A phenylalanine on a helix sits at the center of this site, a large, oily ring with a lysine for a neighbor and a short loop just beyond. It belongs to a DUF3606 domain-containing protein from Sphingobacteriaceae, and the binder is an antibody Fv.

Target sequence: MNNAMLLTKKDQELISMSAEEEVNFWANKWGVTKETVKSAVKFSGSNSVSQVYTYLVKSKKVHLS

Starting antibody: VH: QVQLVQSGAEVKKPGSSVKVSCKASGGTLSKYPVSWVRQAPGQGLEWMGWIIPAIDLSNYAQKFQGRVIITADESSNTAYMELNSLKSEDTAVYYCAKNNEDFDVEYNDDDYDPDLIWGQGTMVTVSS VL: DIVLTQTPLSLPVSLGDQASISCRSSQSVDDSDGFIDFHWYLQKPGQSPKLLIYKTSNRQSGVPDRFSGSGSGTDFTLKISRVEAEDLGVYFCSQQFGVSRLTFGAGTKLELK

In silico complex, binder last:
């Protein structure tokens, strides 16, 4: 699966950045800090789960296993 | 002081492609978002997309999806914008702009530096 | 997609006048947690755009205090208390998500009557 297809599959789900528990949920799921999730939103320019995840993988904060 | 120098003006025929370069000196592009913005004569600014060179992550504005390819070459400290299937309405000055925020610096609620460093612009004229 | 609507598109003035430029976003930015910011740029003929006001109301270094920005939600305003010749040009509002995604308004040309 290429990066474009990965983004398309996950574009419908958003992280509510004002909801601390949502940020914590994704941080825990991905094994990163909430600050790392916030950085990914900042640099990807998106709160889309798929775009944030793509950033985390490409920036080597998360590895596919 | 980082400076961005873009390739020279180009005259193109409809249906062809153009590739504009943006070379940095006095600092690296690698860890910073680099955007491409165009401006048709007498018109406003139009954001086309961006790249973070070190991680080869790019995204494009919906209007340009499928026609634009933004790339970078870290060894030459140069970003590129390629626009395909040119039309007369693609006649514009094309700018690159570097953000000053290193993608490796983790968010800590501090303000980011919103300023951009702009290239001088590249005029691309599309005429039959 | 976010649409920024600037008014007016052309603003003829005499030197010394007050000037006011409005920008309206198609979506509210009130819940940004610092991820959505509003900026103003000035572009003089033959030059690249220059950041003037960032994060709604902060003047960039070297910007005179006759420039002020304000707003919230969907409505933002740039004011110039006393227009000088060096202020002529095209003003753009911009909305930025994080650091990488930008949207611009169509511009307001500040010009002499």
């Amino acid at each position: 699966m290429n990066n474009a297809m990965l983004l398309t599959k996950k574009d419908q789900e958003l992280i509510s950045m004002s909801a601390e528990e949502e940020v914590n949920f994704w941080a825990n799921k991905w094994g990163v800090t909430k600050e790392t999730v916030k950085s990914a939103v900042k640099f990807s320019g998106s709160n889309s789960v798929s775009q944030v995840y793509t950033y985390l993988v490409k920036s080597k904060k998360v590895h596919l296993s | 002081q980082v400076q961005l120098v873009q390739s020279g003006a180009e005259v193109k025929k409809p249906g062809s492609s153009v590739k504009v370069s943006c070379k940095a000196s006095g600092g690296t592009l690698s860890k910073y978002p680099v955007s491409w913005v165009r401006q048709a004569p007498g018109q406003g600014l139009e954001w086309m997309g961006w790249i973070i060179p070190a991680i080869d992550l790019s995204n494009y504005a919906q209007k340009f999806q499928g026609r634009v390819i933004i790339t970078a070459d870290e060894s030459s400290n140069t970003a590129y914008m390629e626009l395909n299937s040119l039309k007369s309405e693609d006649t514009a000055v094309y700018y690159c702009a570097k953000n000053n925020e290193d993608f490796d610096v983790e968010y800590n609620d501090d303000d980011y530096d919103p300023d951009l460093i702009w290239g001088q612009g590249t005029m691309v004229t599309v005429s039959s | 997609d976010i649409v920024l609507t600037q008014t007016p598109l052309s603003l003829p003035v005499s030197l010394g006048d007050q000037a006011s430029i409005s920008c309206r976003s198609s979506q509210s930015v009130d819940d940004s947690d610092g991820f959505i910011d509003f900026h103003w740029y000035l572009q003089k003929p033959g030059q690249s755009p220059k950041l003037l006001i960032y994060k709604t109301s902060n003047r960039q270094s070297g910007v005179p205090d006759r420039f002020s920005g304000s707003g919230s939600g969907t409505d933002f305003t740039l004011k110039i208390s006393r227009v000088e010749a060096e202020d002529l040009g095209v003003y753009f509002c911009s909305q930025q998500f994080g650091v990488s995604r930008l949207t611009f308004g169509a511009g307001t040309k500040l010009e002499l009557k």

All structures and binding outcomes here come from computation, and none is an experimental measurement. Antibody residues carry H: or L: for the heavy or light chain, numbered sequentially along each. Target residues, such as that central Phe43, have no prefix. Each step makes substitutions in the template, the best design so far, and is judged against it.

Problem: What does H:p.Tyr107Gln do in CDR-H3?

Solution: It is predicted to impair binding. The tyrosine lies against Lys38 and Ser39 and makes a backbone hydrogen bond to Ser39, while glutamine finds no lasting contact. H:Phe103 also loses its backbone hydrogen bond to Tyr55. The ring may suit this helix face better than a flexible amide does.

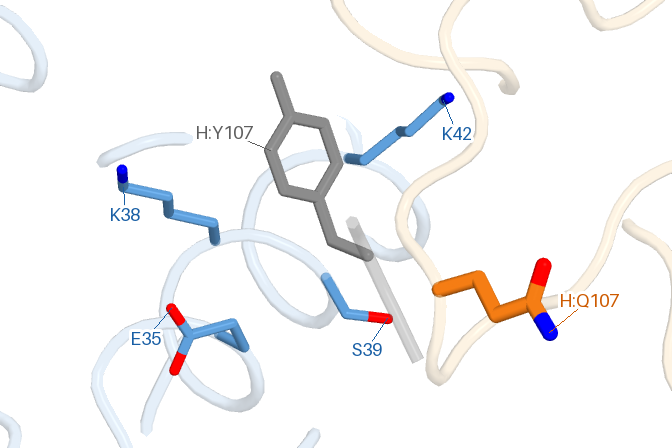
H:p.Tyr107Gln near Glu35, Lys38, Ser39 and Lys42, with the old side chain gray, the new one orange and the target's residues blue. Dashes in these pictures mark polar contacts in a single prediction; the description keeps to bonds found in a majority of the models.

Problem: How do L:p.Asp31Gln and L:p.Gly34Thr fare together in CDR-L1?

Solution: The pair is expected to enhance affinity, and both enter the template. Position 31 has no stable contact before or after, and the threonine only grazes Met17. Elsewhere, H:Asp104 gains a salt bridge to Lys61 and H:Tyr107 reaches Glu35, though hydrogen bonds to Ser39, Phe43 and Tyr55 go. The benefit may be indirect and cannot be assigned to either substitution.

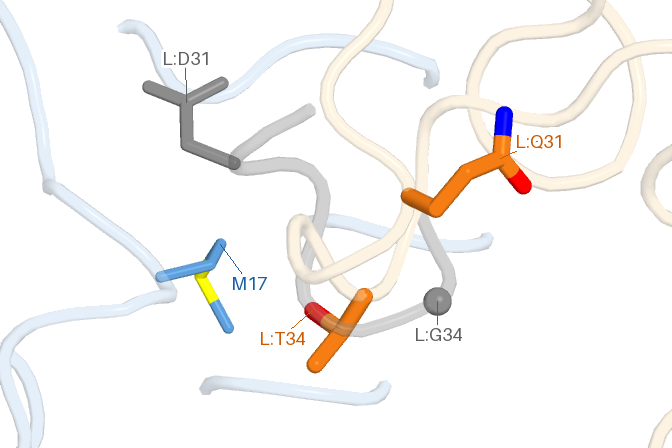
L:p.Gly34Thr and L:p.Asp31Gln, shown with Met17.

Problem: What follows from H:p.Asp104Thr in CDR-H3 with L:p.Val99Ile in CDR-L3?

Solution: Together they are predicted to destabilize the complex. Isoleucine keeps the valine's backbone hydrogen bond to Lys42 and its packing on Lys42 and Phe43. The uncharged threonine, however, gives up the salt bridge to Lys61, and H:Tyr107 slips off Glu35. The lost charge pair is a plausible cause, though it is not tested alone.

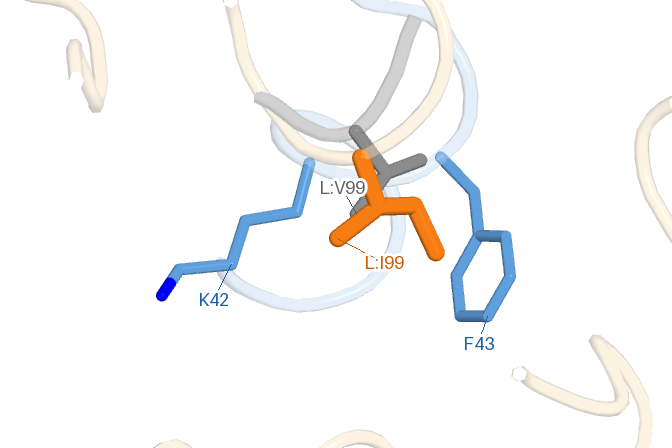
L:p.Val99Ile beside Lys42 and Phe43.

Problem: What happens with H:p.Tyr107Lys and L:p.Phe35Met, which replace rings in CDR-H3 and CDR-L1?

Solution: By the model, this design is far less likely to bind. Methionine preserves the phenylalanine's contacts with Met17, Lys38, Val41 and Lys42. Lysine abandons the tyrosine's place along Glu35, Lys38, Ser39 and Lys42, merely brushing Ser39 and Phe43, while H:Pro33 and H:Ile52 leave Phe43. A positive charge near the target's lysines may be unwelcome, but methionine could share the blame.

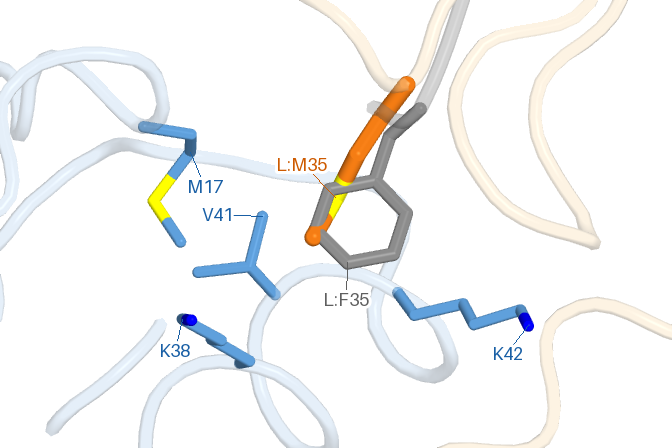
L:p.Phe35Met with Met17, Lys38, Val41 and Lys42.

Problem: What is the effect of H:p.Asp102Val in CDR-H3?

Solution: It is predicted to be very harmful. Both side chains only skim Phe43, and the loop even gains contacts with Tyr55 and Ser39, so the contacts do not explain the result. Perhaps the aspartate helps shape the loop, or its charge suits the lysine-rich site.

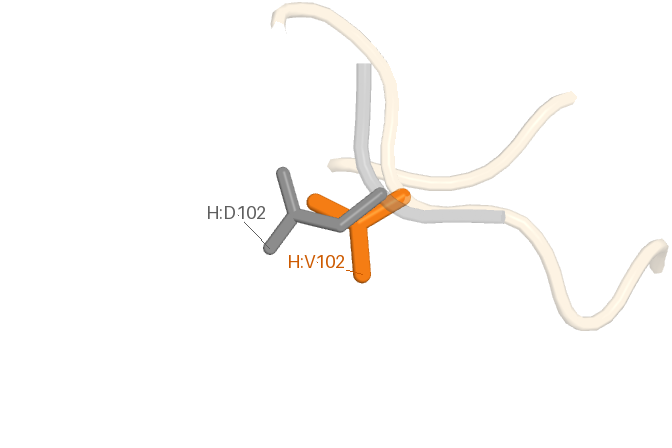
H:p.Asp102Val, with no target residue near enough to draw.

Problem: How does the complex respond to H:p.Asp56Gln in CDR-H2 plus L:p.Ser100Arg in CDR-L3?

Solution: Affinity is expected to drop sharply. Position 56 loses its backbone hydrogen bond to Lys58. Arginine does more than the serine did, lying along Phe43, Ser44 and Gly45 and hydrogen bonding to the Ser44 backbone, but H:Ile52 comes away from Phe43. Both substitutions make the antibody more positive, which may outweigh the new contacts.

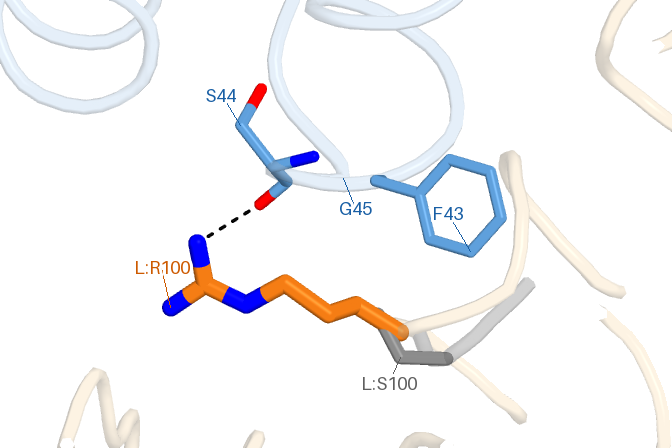
L:p.Ser100Arg beside Phe43, Ser44 and Gly45.

Problem: What does H:p.Phe103Thr bring to CDR-H3?

Solution: This substitution is predicted to destabilize the complex severely. Phenylalanine rests on Phe43 and Ser59, whereas the small, polar threonine holds on to nothing. The surroundings shift too, breaking the salt bridge from H:Glu101 to Lys42. The likely reading is that Phe43 needs a nonpolar partner here.

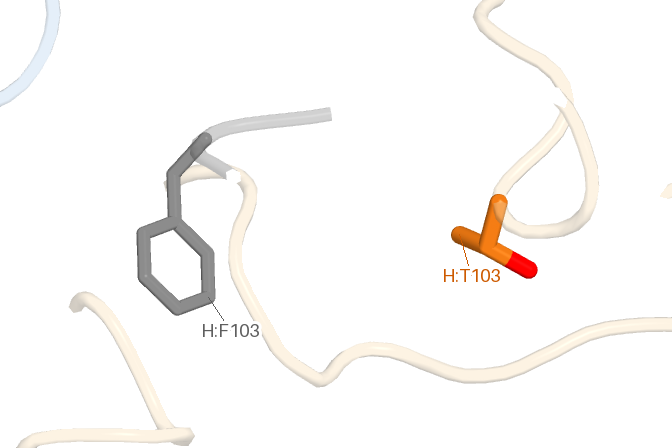
H:p.Phe103Thr, with the old binder laid onto the new pose and no target residue in drawing range.

Problem: What comes of the conservative pair H:p.Ile55Leu, in CDR-H2, and H:p.Asp102Glu, in CDR-H3?

Solution: They are predicted to impair binding. Isoleucine fits against Tyr55, Lys58 and Ser59, while leucine, branched farther out, misses Lys58. Glutamate skims Phe43 just as aspartate does. With charge and hydrophobicity preserved, shape probably matters at one position or both.

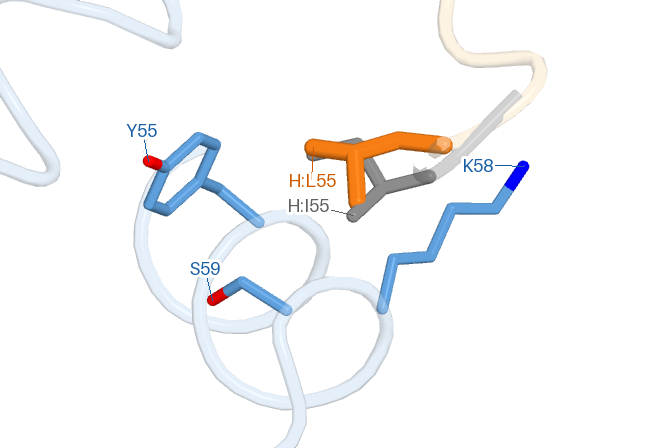
H:p.Ile55Leu against Tyr55, Lys58 and Ser59.

Problem: Where do H:p.Asn59Thr in CDR-H2 and L:p.Phe35Ile in CDR-L1 take the design?

Solution: It becomes less likely to bind, by the model. Position 59 is marginal either way, brushing Ser44 and, as asparagine, Gln51. The shorter isoleucine loses the ring's whole footing on Met17, Lys38, Val41 and Lys42, and the Lys61 salt bridge goes as well. These losses may contribute, though neither substitution is isolated.

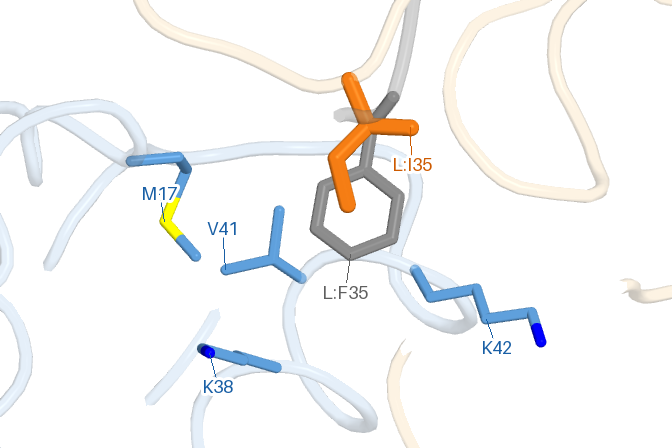
L:p.Phe35Ile with Met17, Lys38, Val41 and Lys42.

Problem: What do the larger side chains of L:p.Phe97Tyr and L:p.Val99Trp do in CDR-L3?

Solution: They are expected to reduce affinity. Phenylalanine covers Val41, Gly45, Ser46 and Asn47, but tyrosine only grazes Gly45 and Asn47. Tryptophan keeps the valine's contacts with Lys42 and Phe43, yet the salt bridges to Lys42 and Lys61 disappear. The added bulk may push the partners out of register.

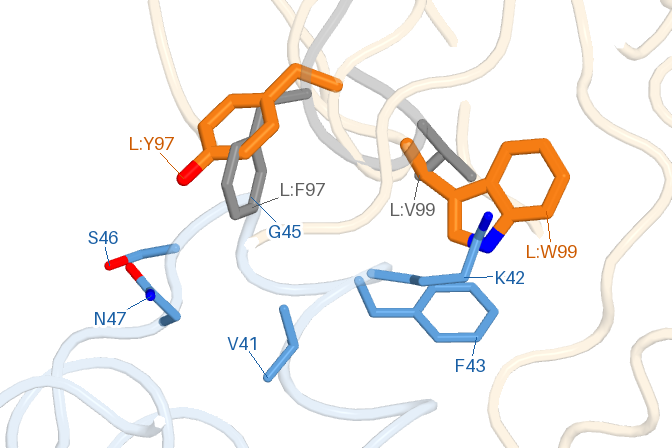
L:p.Phe97Tyr and L:p.Val99Trp along Val41, Lys42, Phe43 and the Gly45 to Asn47 loop.

Problem: How does H:p.Phe103Leu fare in CDR-H3?

Solution: It is predicted to be harmful, though less so than threonine. The ring's packing on Phe43 and Ser59 gives way to glancing contacts with Phe43, Tyr55, Ser59 and Lys61, and H:Asp104 loses its salt bridge. Being hydrophobic is apparently not enough without a close fit.

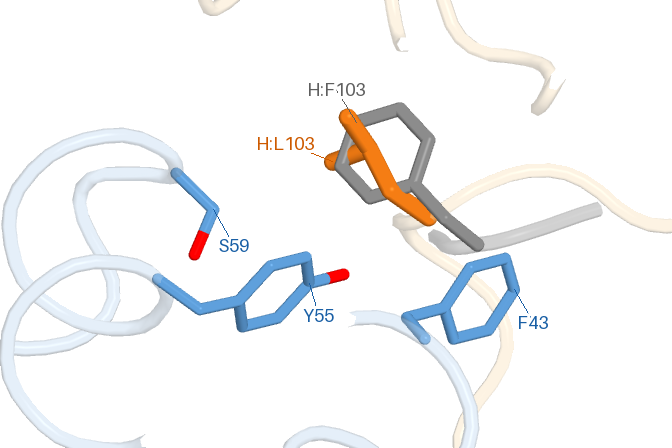
H:p.Phe103Leu near Phe43, Tyr55 and Ser59.

Problem: What if H:p.Phe103Leu comes with H:p.Leu57Tyr in CDR-H2?

Solution: This combination is also predicted to impair binding. Tyrosine keeps the contacts of H:Leu57 with Tyr55 and Lys58 and adds Ser44. Leucine at 103 again sits loosely, and H:Glu101 stops packing on Lys42 and Phe43. The tyrosine's wider reach does not seem to make up for that.

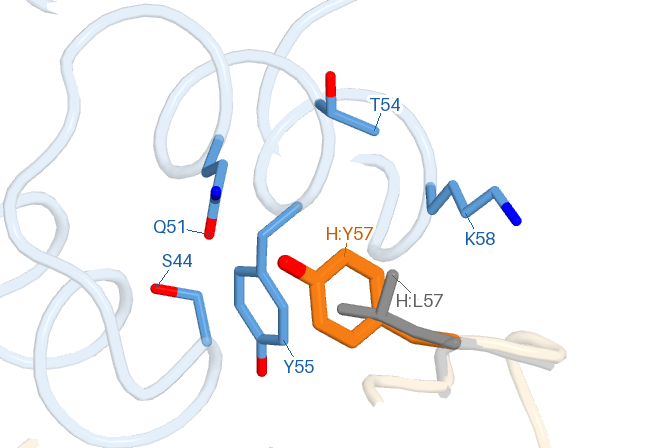
H:p.Leu57Tyr among Ser44, Gln51, Thr54, Tyr55 and Lys58.

Problem: What does a positive charge do in CDR-H2, through H:p.Ile55Arg?

Solution: The antibody is far less likely to bind, by the model. Isoleucine nestles against Tyr55, Lys58 and Ser59, but with arginine no reliable arrangement of the complex emerges, so there are no new contacts to read. A long, positive side chain plausibly fits poorly beside Lys58.

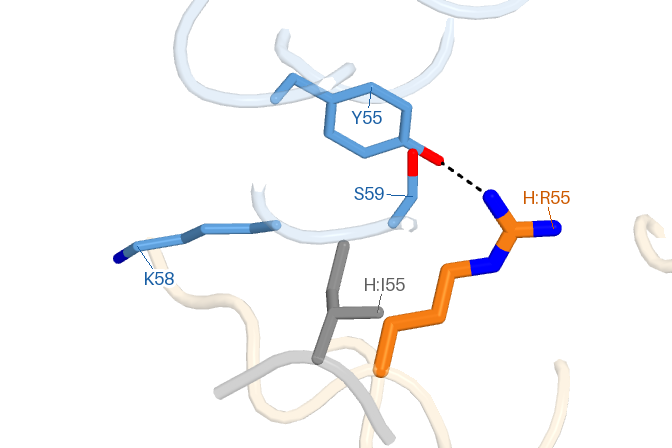
H:p.Ile55Arg with Tyr55, Lys58 and Ser59.

Problem: And what does a negative charge do there, through H:p.Ile55Asp?

Solution: It is expected to reduce affinity greatly, and again the pose is too uncertain to interpret. Since both charges fare badly, the patch probably wants nonpolar packing on the Tyr55 ring and the hydrocarbon stem of Lys58.

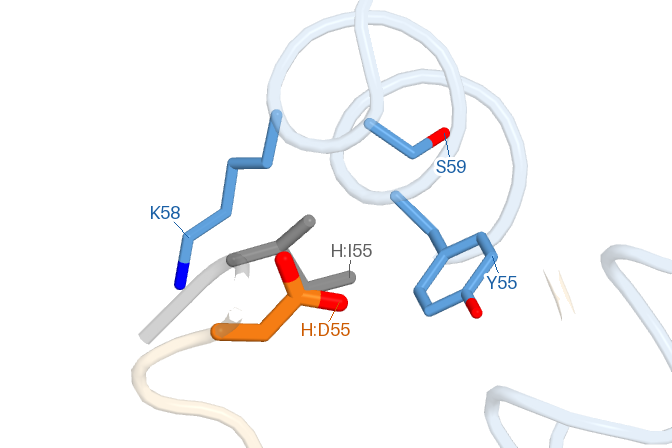
H:p.Ile55Asp with Tyr55, Lys58 and Ser59.

Problem: What results from putting acids in CDR-H3 and CDR-L1 with H:p.Tyr107Glu and L:p.Phe35Asp?

Solution: The pair is predicted to be harmless but no help, so the template stays. Both rings' packing vanishes: glutamate just brushes Lys42, and aspartate makes no persistent contact. Meanwhile H:Glu106 moves away from the like-charged Glu35 and settles on Thr36 and Ser39, and H:Phe103 regains its backbone hydrogen bond to Tyr55. These changes, with general attraction to Lys38 and Lys42, may offset the loss. Evidently the rings are not indispensable.

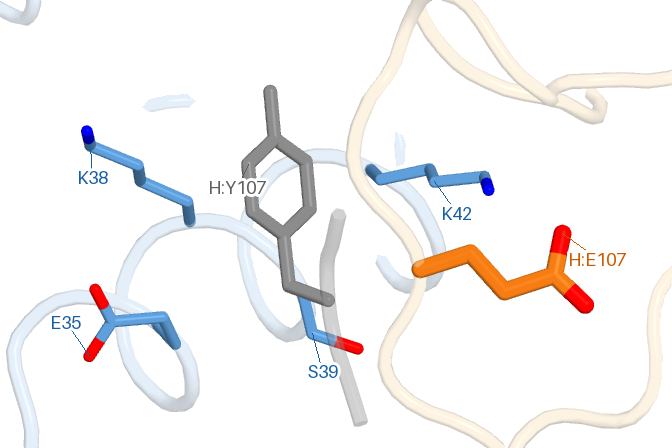
H:p.Tyr107Glu near Glu35, Lys38, Ser39 and Lys42.

Problem: How do H:p.Phe103Ile in CDR-H3 and L:p.Ser32Tyr in CDR-L1 work out?

Solution: They are predicted to stabilize the complex, and both join the template. Isoleucine lets go of Ser59 but, unlike leucine or threonine, stays packed on Phe43. Position 32 has no regular contact in either form. Hydrogen bonds return from H:Tyr107 to Ser39 and from L:Ser100 to the Phe43 backbone, while the Lys61 salt bridge proves dispensable. Isoleucine's shape may suit the spot, but the credit belongs to the pair.

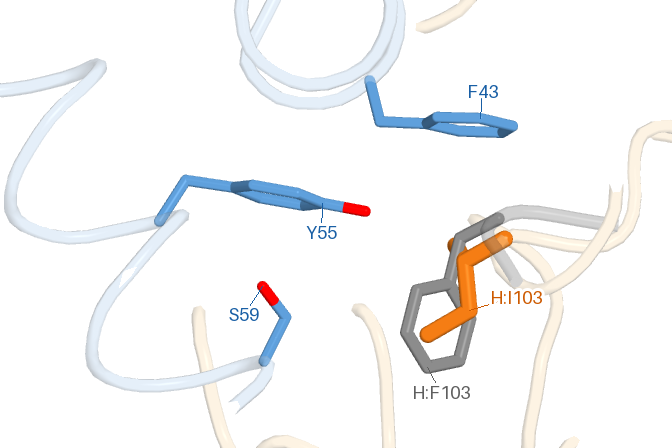
H:p.Phe103Ile near Phe43, Tyr55 and Ser59.

Problem: What does H:p.Pro33Val do in CDR-H1?

Solution: It is predicted to improve binding and is carried into the template. The contacts do not show why: proline packs on Phe43, valine only grazes it, and hydrogen bonds to Gln51 and Ser39 are lost. Removing proline's backbone constraint might let the loop settle more comfortably.

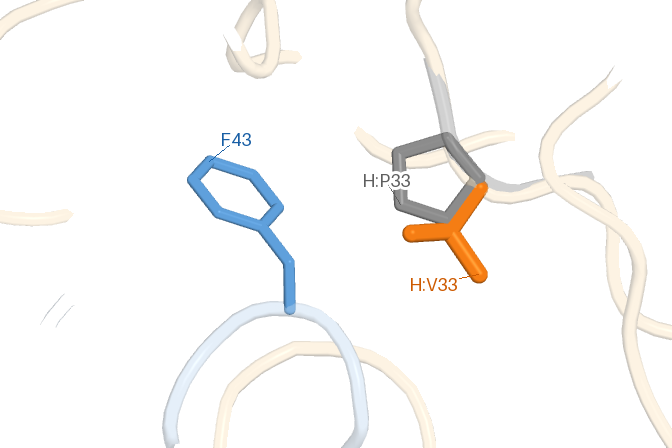
H:p.Pro33Val beside Phe43.

Problem: What happens when H:p.Glu101Tyr and H:p.Ile103Pro both enter CDR-H3?

Solution: They are predicted to be strongly harmful. Tyrosine packs on Phe43 and Tyr55 and hydrogen bonds to Tyr55, but cannot replace the glutamate's salt bridge to Lys42. Proline trades isoleucine's packing on Phe43 for faint contacts with Phe43, Tyr55 and Lys61, and may distort the loop. Either change could be responsible.

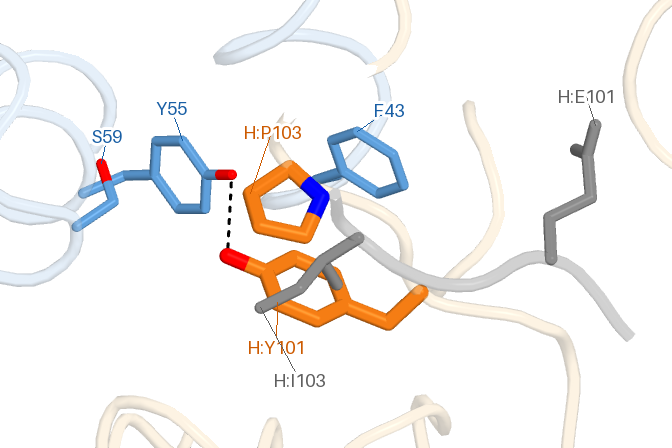
H:p.Glu101Tyr and H:p.Ile103Pro with Phe43, Tyr55 and Ser59, the old binder laid onto the new pose.

The best design overall is the template left by H:p.Pro33Val, which also carries L:p.Asp31Gln, L:p.Gly34Thr, L:p.Ser32Tyr and H:p.Phe103Ile. It is predicted to bind far better than the starting antibody, with a confidently modelled interface.

Final antibody: VH: QVQLVQSGAEVKKPGSSVKVSCKASGGTLSKYVVSWVRQAPGQGLEWMGWIIPAIDLSNYAQKFQGRVIITADESSNTAYMELNSLKSEDTAVYYCAKNNEDIDVEYNDDDYDPDLIWGQGTMVTVSS VL: DIVLTQTPLSLPVSLGDQASISCRSSQSVDQYDTFIDFHWYLQKPGQSPKLLIYKTSNRQSGVPDRFSGSGSGTDFTLKISRVEAEDLGVYFCSQQFGVSRLTFGAGTKLELK

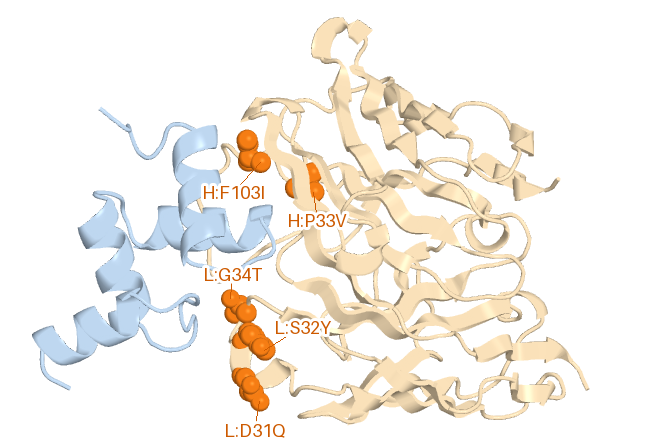
The whole final complex, with the target pale blue, the binder pale orange and the side chains that differ from the start as orange spheres.

So what does this target want? The predictions favor close nonpolar packing around Phe43, supplied by H:Ile103 and L:Val99, with H:Glu101 lying against the ring and pairing with Lys42. They favor aliphatic side chains on the Tyr55 and Lys58 patch, where H:Ile55 and H:Leu57 sit and H:Asp56 adds a backbone hydrogen bond. At the end of the Phe43 helix and in the loop beyond, H:Trp50 covers Ser44, L:Phe97 spans Val41 and Gly45 to Asn47, and L:Val99, L:Ser100 and L:Arg101 hydrogen bond to the target's backbone. The face bearing Lys38 and Lys42 takes the rings of H:Tyr107 and L:Phe35, although a pair of acids is predicted to do about as well.

The predictions argue against either charge at heavy position 55, against threonine or leucine at heavy position 103, and against replacing H:Asp102, however little it touches. Less certainly, because the evidence comes from paired substitutions, they discourage extra bulk in CDR-L3, added positive charge and the loss of the Lys42 salt bridge. They also reward some changes at the rim, in CDR-H1 and possibly CDR-L1, where a residue can matter while making little contact.